Reading a nanobody interface with an Icd-like protein

The starting design is a 120-residue nanobody that lies across the strands of its target, the host cell division inhibitor Icd-like protein from Enterobacteriaceae.

Target sequence: MATTLTPSHPQFVFVFAAVRRADRKPRICMLRAVAGDEHAARLSLVRDYILSFAGRLPVAEVRA

Starting nanobody: QVQLQESGGGLVQPGGSLRLSCAASGFPIRHYLMYWVRQAPEKGLEWVSTISPSGRYPYYKDSVKGRFTVSRDNAKNTLYLQMNSLKPEDAAQYYCAAWDISYYHNPEYRGQGTQVTVSS

Predicted complex (target, then binder):
Amino acid sequence: MATTLTPSHPQFVFVFAAVRRADRKPRICMLRAVAGDEHAARLSLVRDYILSFAGRLPVAEVRA
Amino acid sequence: QVQLQESGGGLVQPGGSLRLSCAASGFPIRHYLMYWVRQAPEKGLEWVSTISPSGRYPYYKDSVKGRFTVSRDNAKNTLYLQMNSLKPEDAAQYYCAAWDISYYHNPEYRGQGTQVTVSS
């Protein structure tokens, strides 16, 4: 049983279709990030990837 | 062994409709985020639609919103893409894919695809 604090705001799993900036041949890959909103989710990935929004799921749907 | 098999592609006129199916075998799709990607000649892969494991949360690329509907029947282990009002720019090889979004380094499962051709 985990004893960690639960966030006070809803969290989502954001899904992105992404191309890694460092790749010489662009290849799409699917990435996820957990955040309270899309802006926060993008910040964790935008340095390394060009991102297109591809979905959002409540964490509760994934964590079951 | 794990397989995804797409079907339902074909030749249609602009404005026509097709319904793609993706039958999964070797694993239950109910735990997987499912998605459609497409590839036209001389283009890279393009994300089209995503649907959550439960089927409650579908998402679409902007250019297909209102024309395409993604759905799933977890009891039949099958993913669907209903494509209406098809345009020449929708012509592509369509692939379904499955992703265990709970963190496993599961290989992305992707079928061999089904061809959609739109011509006038």

Numbering runs sequentially along each chain, not by an antibody scheme. Target residues are always marked as such; all others are the binder's.

Tyr35 in CDR1, Trp47 in the framework and Trp99 in CDR3 gather around target Met30. CDR2 follows the strand bearing target Phe53 to Leu57 and reaches target Glu61 in a helix, while Ile101 in CDR3 rests among target Val13, Arg32, Leu57 and Val62. All structures and changes in binding described here are computed predictions, not measurements.

Trial 1. Q: In CDR2, Thr50 hydrogen-bonds to the backbone of target Ala54, while Tyr59 lies on target Phe53, Gly55 and Arg56, bonding to that arginine's backbone. Could Thr50Val with Tyr59Glu give the binder a tighter hold? A: No, a looser hold is predicted, and the starting design remains the running best. Both new side chains touch the strand, but both hydrogen bonds vanish, suggesting that contact alone cannot replace them.

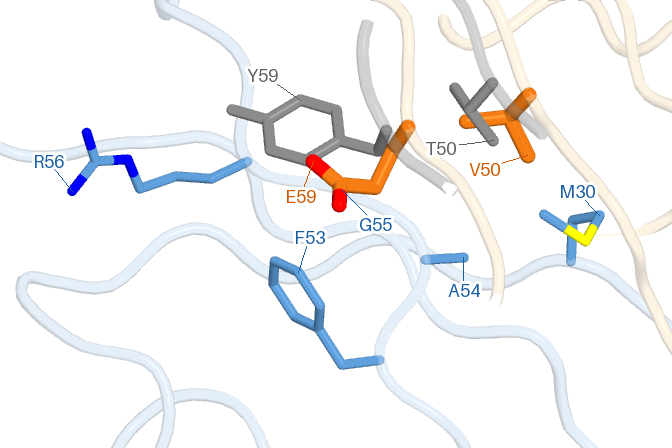
Tyr59Glu and Thr50Val, with old side chains in gray, new ones in orange, and target Met30 and Phe53 to Arg56 in blue. Dashes in these pictures mark polar contacts in a single prediction; a bond that most other predictions lack is treated as absent in the text.

Trial 2. Q: Tyr35 touches target Met30, and Tyr57 in CDR2 rests against target Pro58 and Glu61. Would you expect Tyr35Phe with Tyr57Arg to destabilise the complex? A: Yes, it is predicted to be greatly destabilised. Phe35 touches target Val15 and Met30, and Arg57 forms a salt bridge with target Glu61, but the binder shifts and Ser54 loses its hydrogen bonds to that glutamate. The new charge pair apparently cannot repay the disruption.

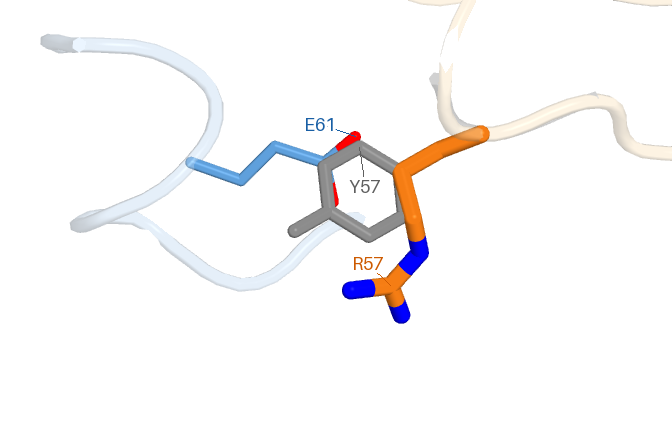
Tyr57Arg beside target Glu61, with the old binder laid onto the new pose.

Trial 3. Q: Tyr57 meets target Pro58 and Glu61, while Trp99 spans target Met30, Leu31 and Arg32. With Tyr57Glu and Trp99Met, is binding tightened or loosened? A: Much loosened, by the prediction. Glu57 brings negative charge close to target Glu61, and Met99 reaches only target Met30. Repulsion and the loss of a broad ring may both contribute.

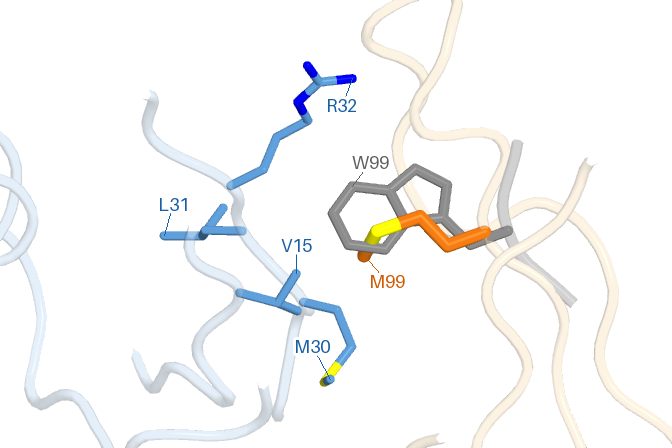
Trp99Met with target Val15, Met30, Leu31 and Arg32.

Trial 4. Q: In CDR2, Ser52 touches target Leu57 and hydrogen-bonds to target Glu61, while Pro53 only grazes them. Is binding preserved with Ser52Ala and Pro53Asn? A: Preserved and improved, as modelled, so both mutations enter the running best. Ala52 nestles against both target residues, and the backbone of Asn53 bonds to target Glu61. Proline lacks an amide hydrogen, so replacing it may help, though neither mutation is tested alone.

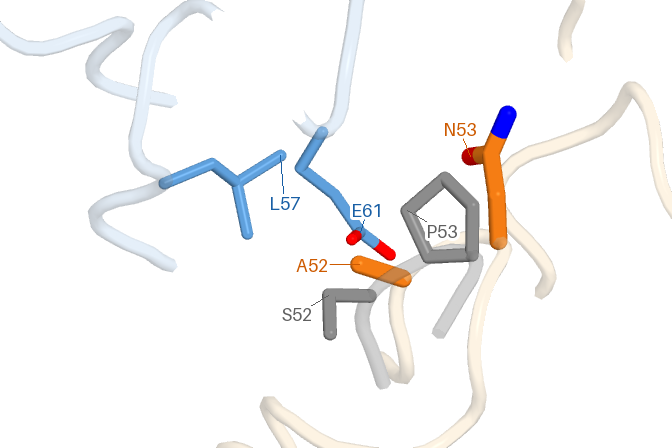
Ser52Ala and Pro53Asn with target Leu57 and Glu61.

Trial 5. Q: Tyr57 now covers target Leu57, Pro58 and Glu61, while Asn106 in CDR3 has no steady partner. Is Tyr57Asp with Asn106Asp expected to increase affinity? A: No; a large decrease is expected. Asp106 touches target Cys29 and bonds to the backbone of target Met30, but Asp57 sits near target Glu61, and Ala52 and Asn53 lose their contacts. Replacing the ring with a repelling charge again looks costly.

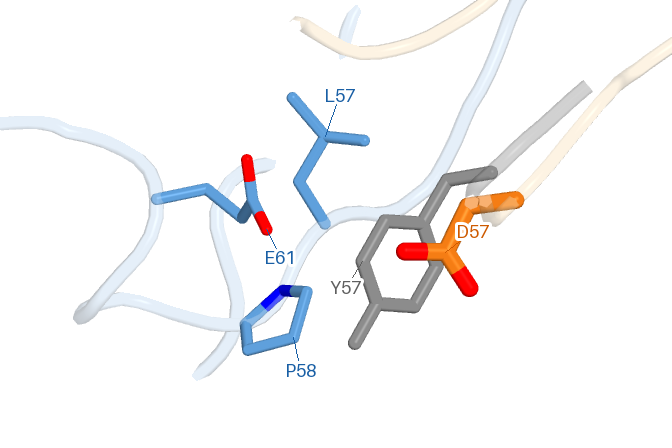
Tyr57Asp with target Leu57, Pro58 and Glu61.

Trial 6. Q: Asn53 bonds through its backbone to target Glu61, and Ser102 in CDR3 merely brushes target Arg32 and Val62. True or false: relative to the running best, Asn53Ser with Ser102Val would favor binding. A: True, in the prediction, and both are carried forward. Ser53 loses that bond, but Val102 settles against target Val62, a nonpolar pairing that may explain part of the gain. Elsewhere, Val37 and Leu45 gain contacts with target Ile28 and Arg27 respectively, and Glu108 bonds to the backbone of target Met30.

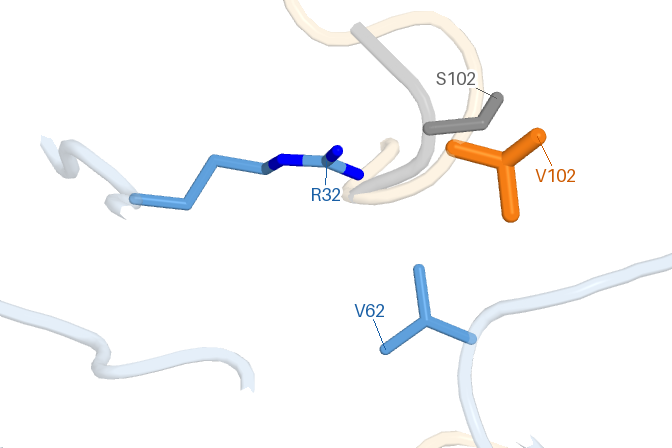
Ser102Val with target Arg32 and Val62.

Trial 7. Q: Val102 leans on target Val62, while His105 in CDR3 makes no lasting contact. Could Val102Ser with His105Asp tighten the binder's hold? A: No, the computed hold is looser. Ser102 hardly reaches the target, and Asp105 finds no partner. The missing valine contact is a plausible cause, although the added charge could also matter.

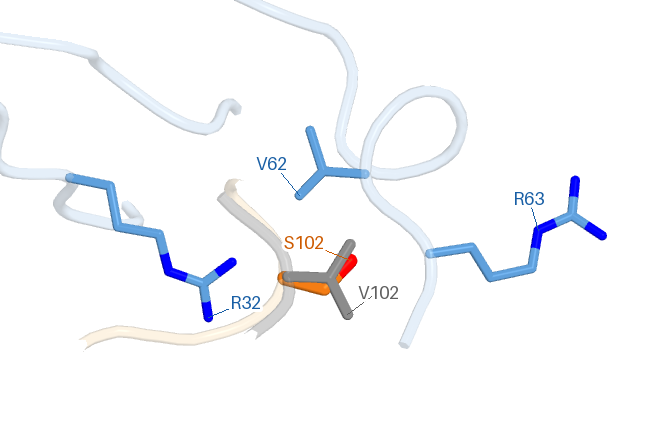
Val102Ser with target Arg32, Val62 and Arg63.

Trial 8. Q: Ala52 sits against target Leu57 and Glu61, and Val102 against target Val62. Would you expect Ala52Ser with Val102Ser to destabilise the complex? A: Yes, the modelled complex is less stable. Ser52 regains its hydrogen bond to target Glu61, but these positions lose their close fit to target Leu57 and Val62. Nonpolar contact seems worth more here than the recovered bond.

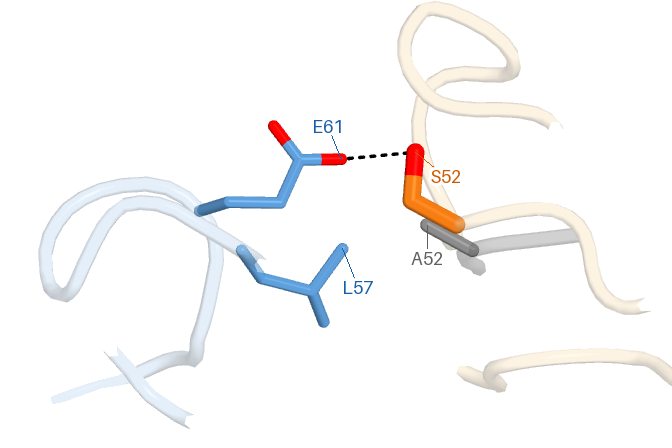
Ala52Ser with target Leu57 and Glu61.

Trial 9. Q: Tyr57 lies over target Leu57, Pro58 and Glu61; Ile101 touches target Val62 and bonds through its backbone to target Arg32. With Tyr57Leu and Ile101Tyr, is binding tightened or loosened? A: Sharply loosened, as computed. Tyr101 keeps the bond but trades target Val62 for target Val13 and Leu57. The binder's new leucine touches only target Leu57, and Ala52 loses its contacts, suggesting a poorly seated CDR2.

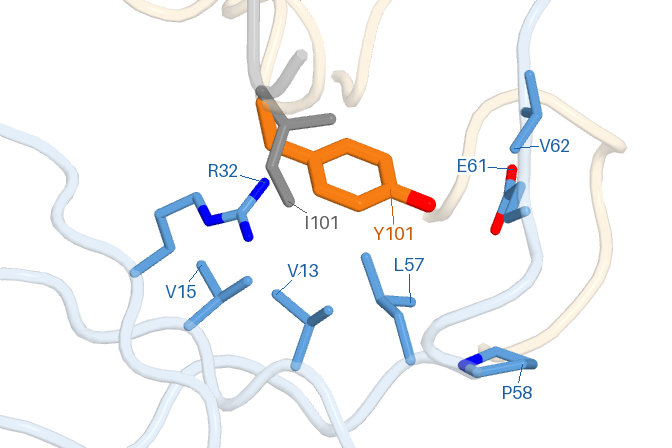
Ile101Tyr among target residues including Val13, Arg32, Leu57 and Val62.

Trial 10. Q: Tyr57 spans target Leu57, Pro58 and Glu61, and Val102 meets target Val62. Is binding preserved with Tyr57Leu and Val102Leu? A: No, predicted binding is greatly reduced. The binder cannot be placed reliably, so there are no contacts to explain the result.

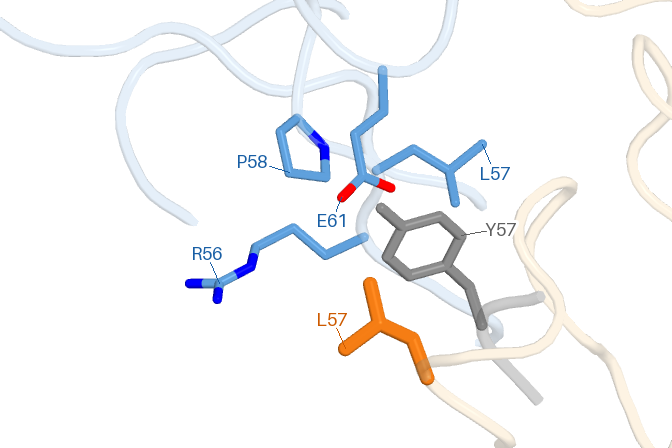
Tyr57Leu with target Arg56, Leu57, Pro58 and Glu61.

Trial 11. Q: Tyr35 presses on target Met30, while Ser53 skims target Glu61. Is Tyr35Met with Ser53Lys expected to increase affinity? A: No; a steep drop is expected. Met35 still touches target Met30, and Lys53 adds hydrogen bonds with target Glu61, Val62 and Ala64, but Val37, Leu45 and Ala52 each lose a contact. Perhaps flexible methionine supports the surrounding interface less well than tyrosine, though the lysine may share responsibility.

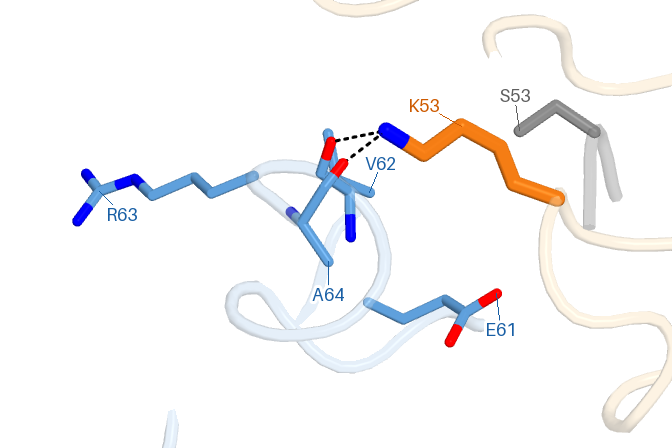
Ser53Lys with target Glu61, Val62, Arg63 and Ala64.

Trial 12. Q: Tyr57 covers target Leu57, Pro58 and Glu61, and Tyr104 in CDR3 lies against target Arg32. True or false: relative to the running best, Tyr57Phe with Tyr104Arg would favor binding. A: False; predicted binding is about the same, and the running best stands. Phe57 keeps all three contacts, suggesting that the ring matters more than its hydroxyl. Arg104 still touches target Arg32 despite their shared positive charge.

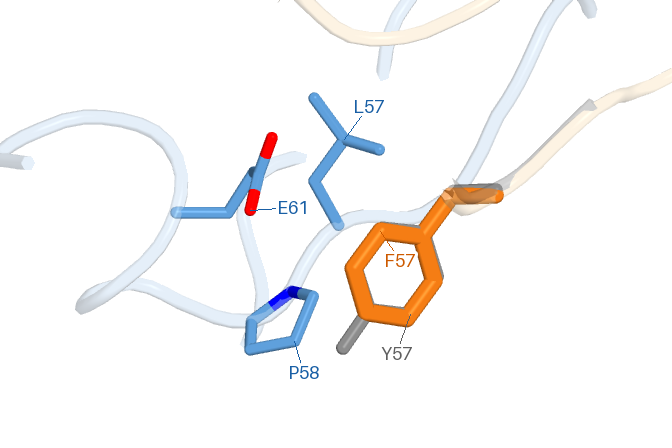
Tyr57Phe with target Leu57, Pro58 and Glu61.

Trial 13. Q: Tyr35 contacts target Met30, and Ile101 engages target Arg32 and Val62. Could Tyr35Gly with Ile101Phe give a tighter hold? A: No, a far looser hold is predicted. Gly35 makes no steady contact, Phe101 touches target Arg32 without the backbone bond, and the binder shifts. Removing a side chain at one site while adding bulk at another probably spoils the fit.

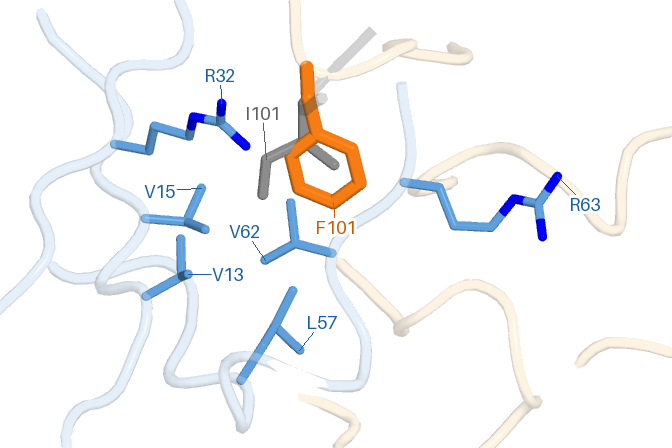
Ile101Phe among target residues including Val13, Arg32, Leu57 and Val62.

Trial 14. Q: Val102 touches target Val62, and Glu108 in CDR3 bonds to the backbone of target Met30. Would you expect Val102Ser with Glu108His to destabilise the complex? A: No, computed stability stays about the same, and neither mutation is kept. The backbone of Ser102 now bonds to target Arg32, His108 rests on target Met30, and Ser53 bonds to target Glu61. These gains may offset the loss of valine.

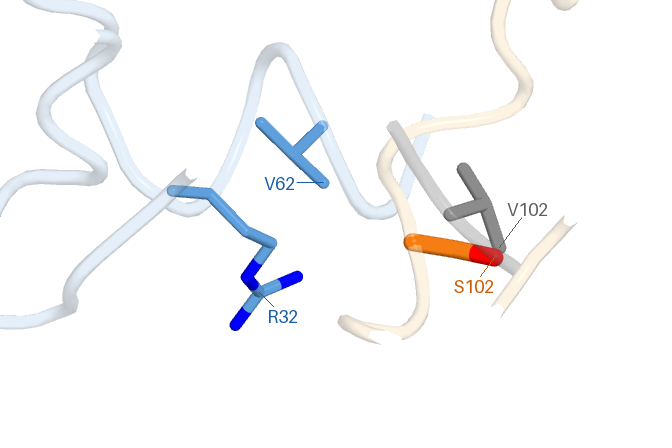
Val102Ser with target Arg32 and Val62.

Trial 15. Q: Start again from Val102 on target Val62 and Glu108 bonded to target Met30. With Val102Trp and Glu108Val, is binding tightened or loosened? A: Loosened, by the look of the model. Trp102 reaches target Arg32 and Val62, but Val108 has no steady partner, and Val37 and Leu45 each lose a contact. The larger ring apparently does not make up for those losses.

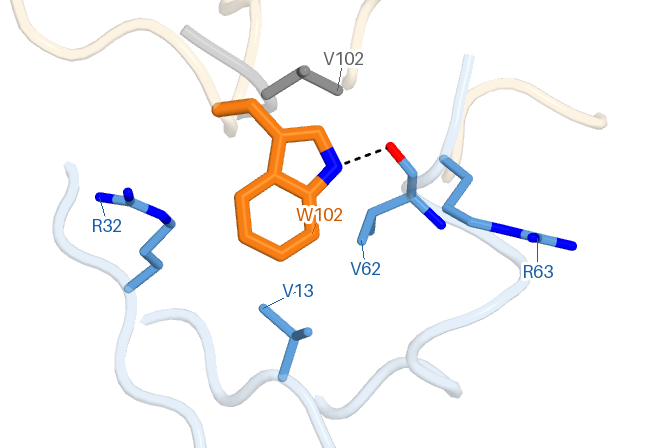
Val102Trp with target Val13, Arg32, Val62 and Arg63.

Trial 16. Q: Tyr35 rests on target Met30, and Thr50 bonds to the backbone of target Ala54. Is binding preserved with Tyr35Met and Thr50Val? A: No, it is predicted to fall greatly. No dependable arrangement of the complex emerges, so contacts cannot tell us why, though each mutation also appears in an earlier unfavorable pair.

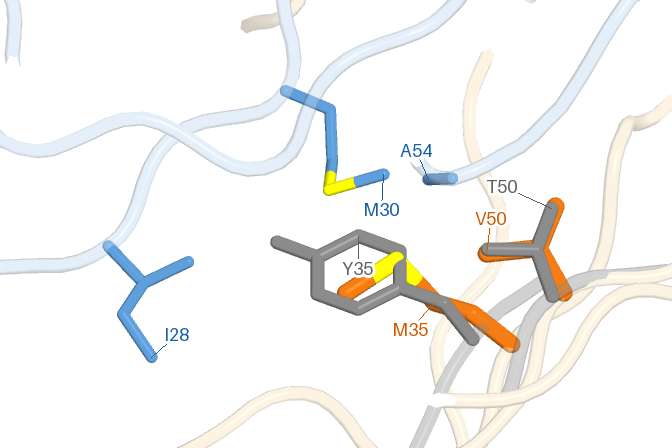
Tyr35Met and Thr50Val with target Ile28, Met30 and Ala54.

The overall best is the design from trial 6, which differs from the start by Ser52Ala, Pro53Ser and Ser102Val. It is predicted to bind better than the start, and its interface is modelled with confidence.

Final nanobody: QVQLQESGGGLVQPGGSLRLSCAASGFPIRHYLMYWVRQAPEKGLEWVSTIASSGRYPYYKDSVKGRFTVSRDNAKNTLYLQMNSLKPEDAAQYYCAAWDIVYYHNPEYRGQGTQVTVSS

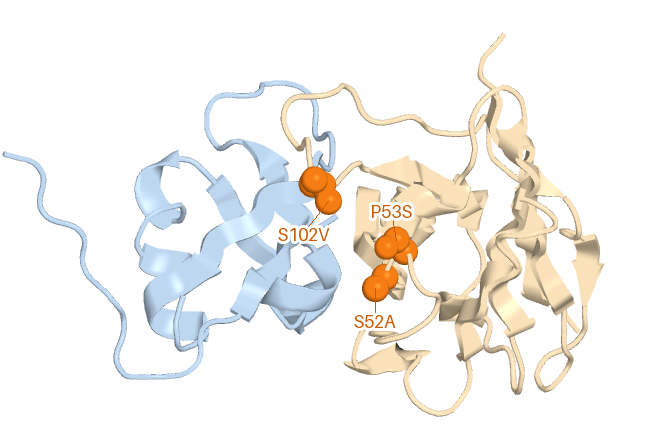
The whole final complex, with the target in pale blue, the binder in pale orange and the side chains that differ from the start as orange spheres.

What does this target want? Mutations come in pairs throughout, so preferences at single positions are inferences. Along the target's strands, the predictions favor keeping Tyr35 and Trp99 around target Met30, with the hydroxyl-bearing Thr50 and Tyr59 bonding to the target backbone. Framework residues Val37, Leu45 and Trp47, never varied, extend the nonpolar surface.

Near target Glu61 and Val62, the predictions favor an aromatic ring at binder position 57, either tyrosine or phenylalanine, along with small residues at 52 and 53 and the branched, nonpolar Ile101 and Val102. Serine at 102 keeps pace only when paired with His108.

They disfavor acidic residues at binder position 57, beside target Glu61, and variants with arginine or leucine there also fare badly. So do all those that replace Tyr35 or put an aromatic ring at 101. A new salt bridge or extra hydrogen bonds need not improve predicted binding when the surrounding fit is lost.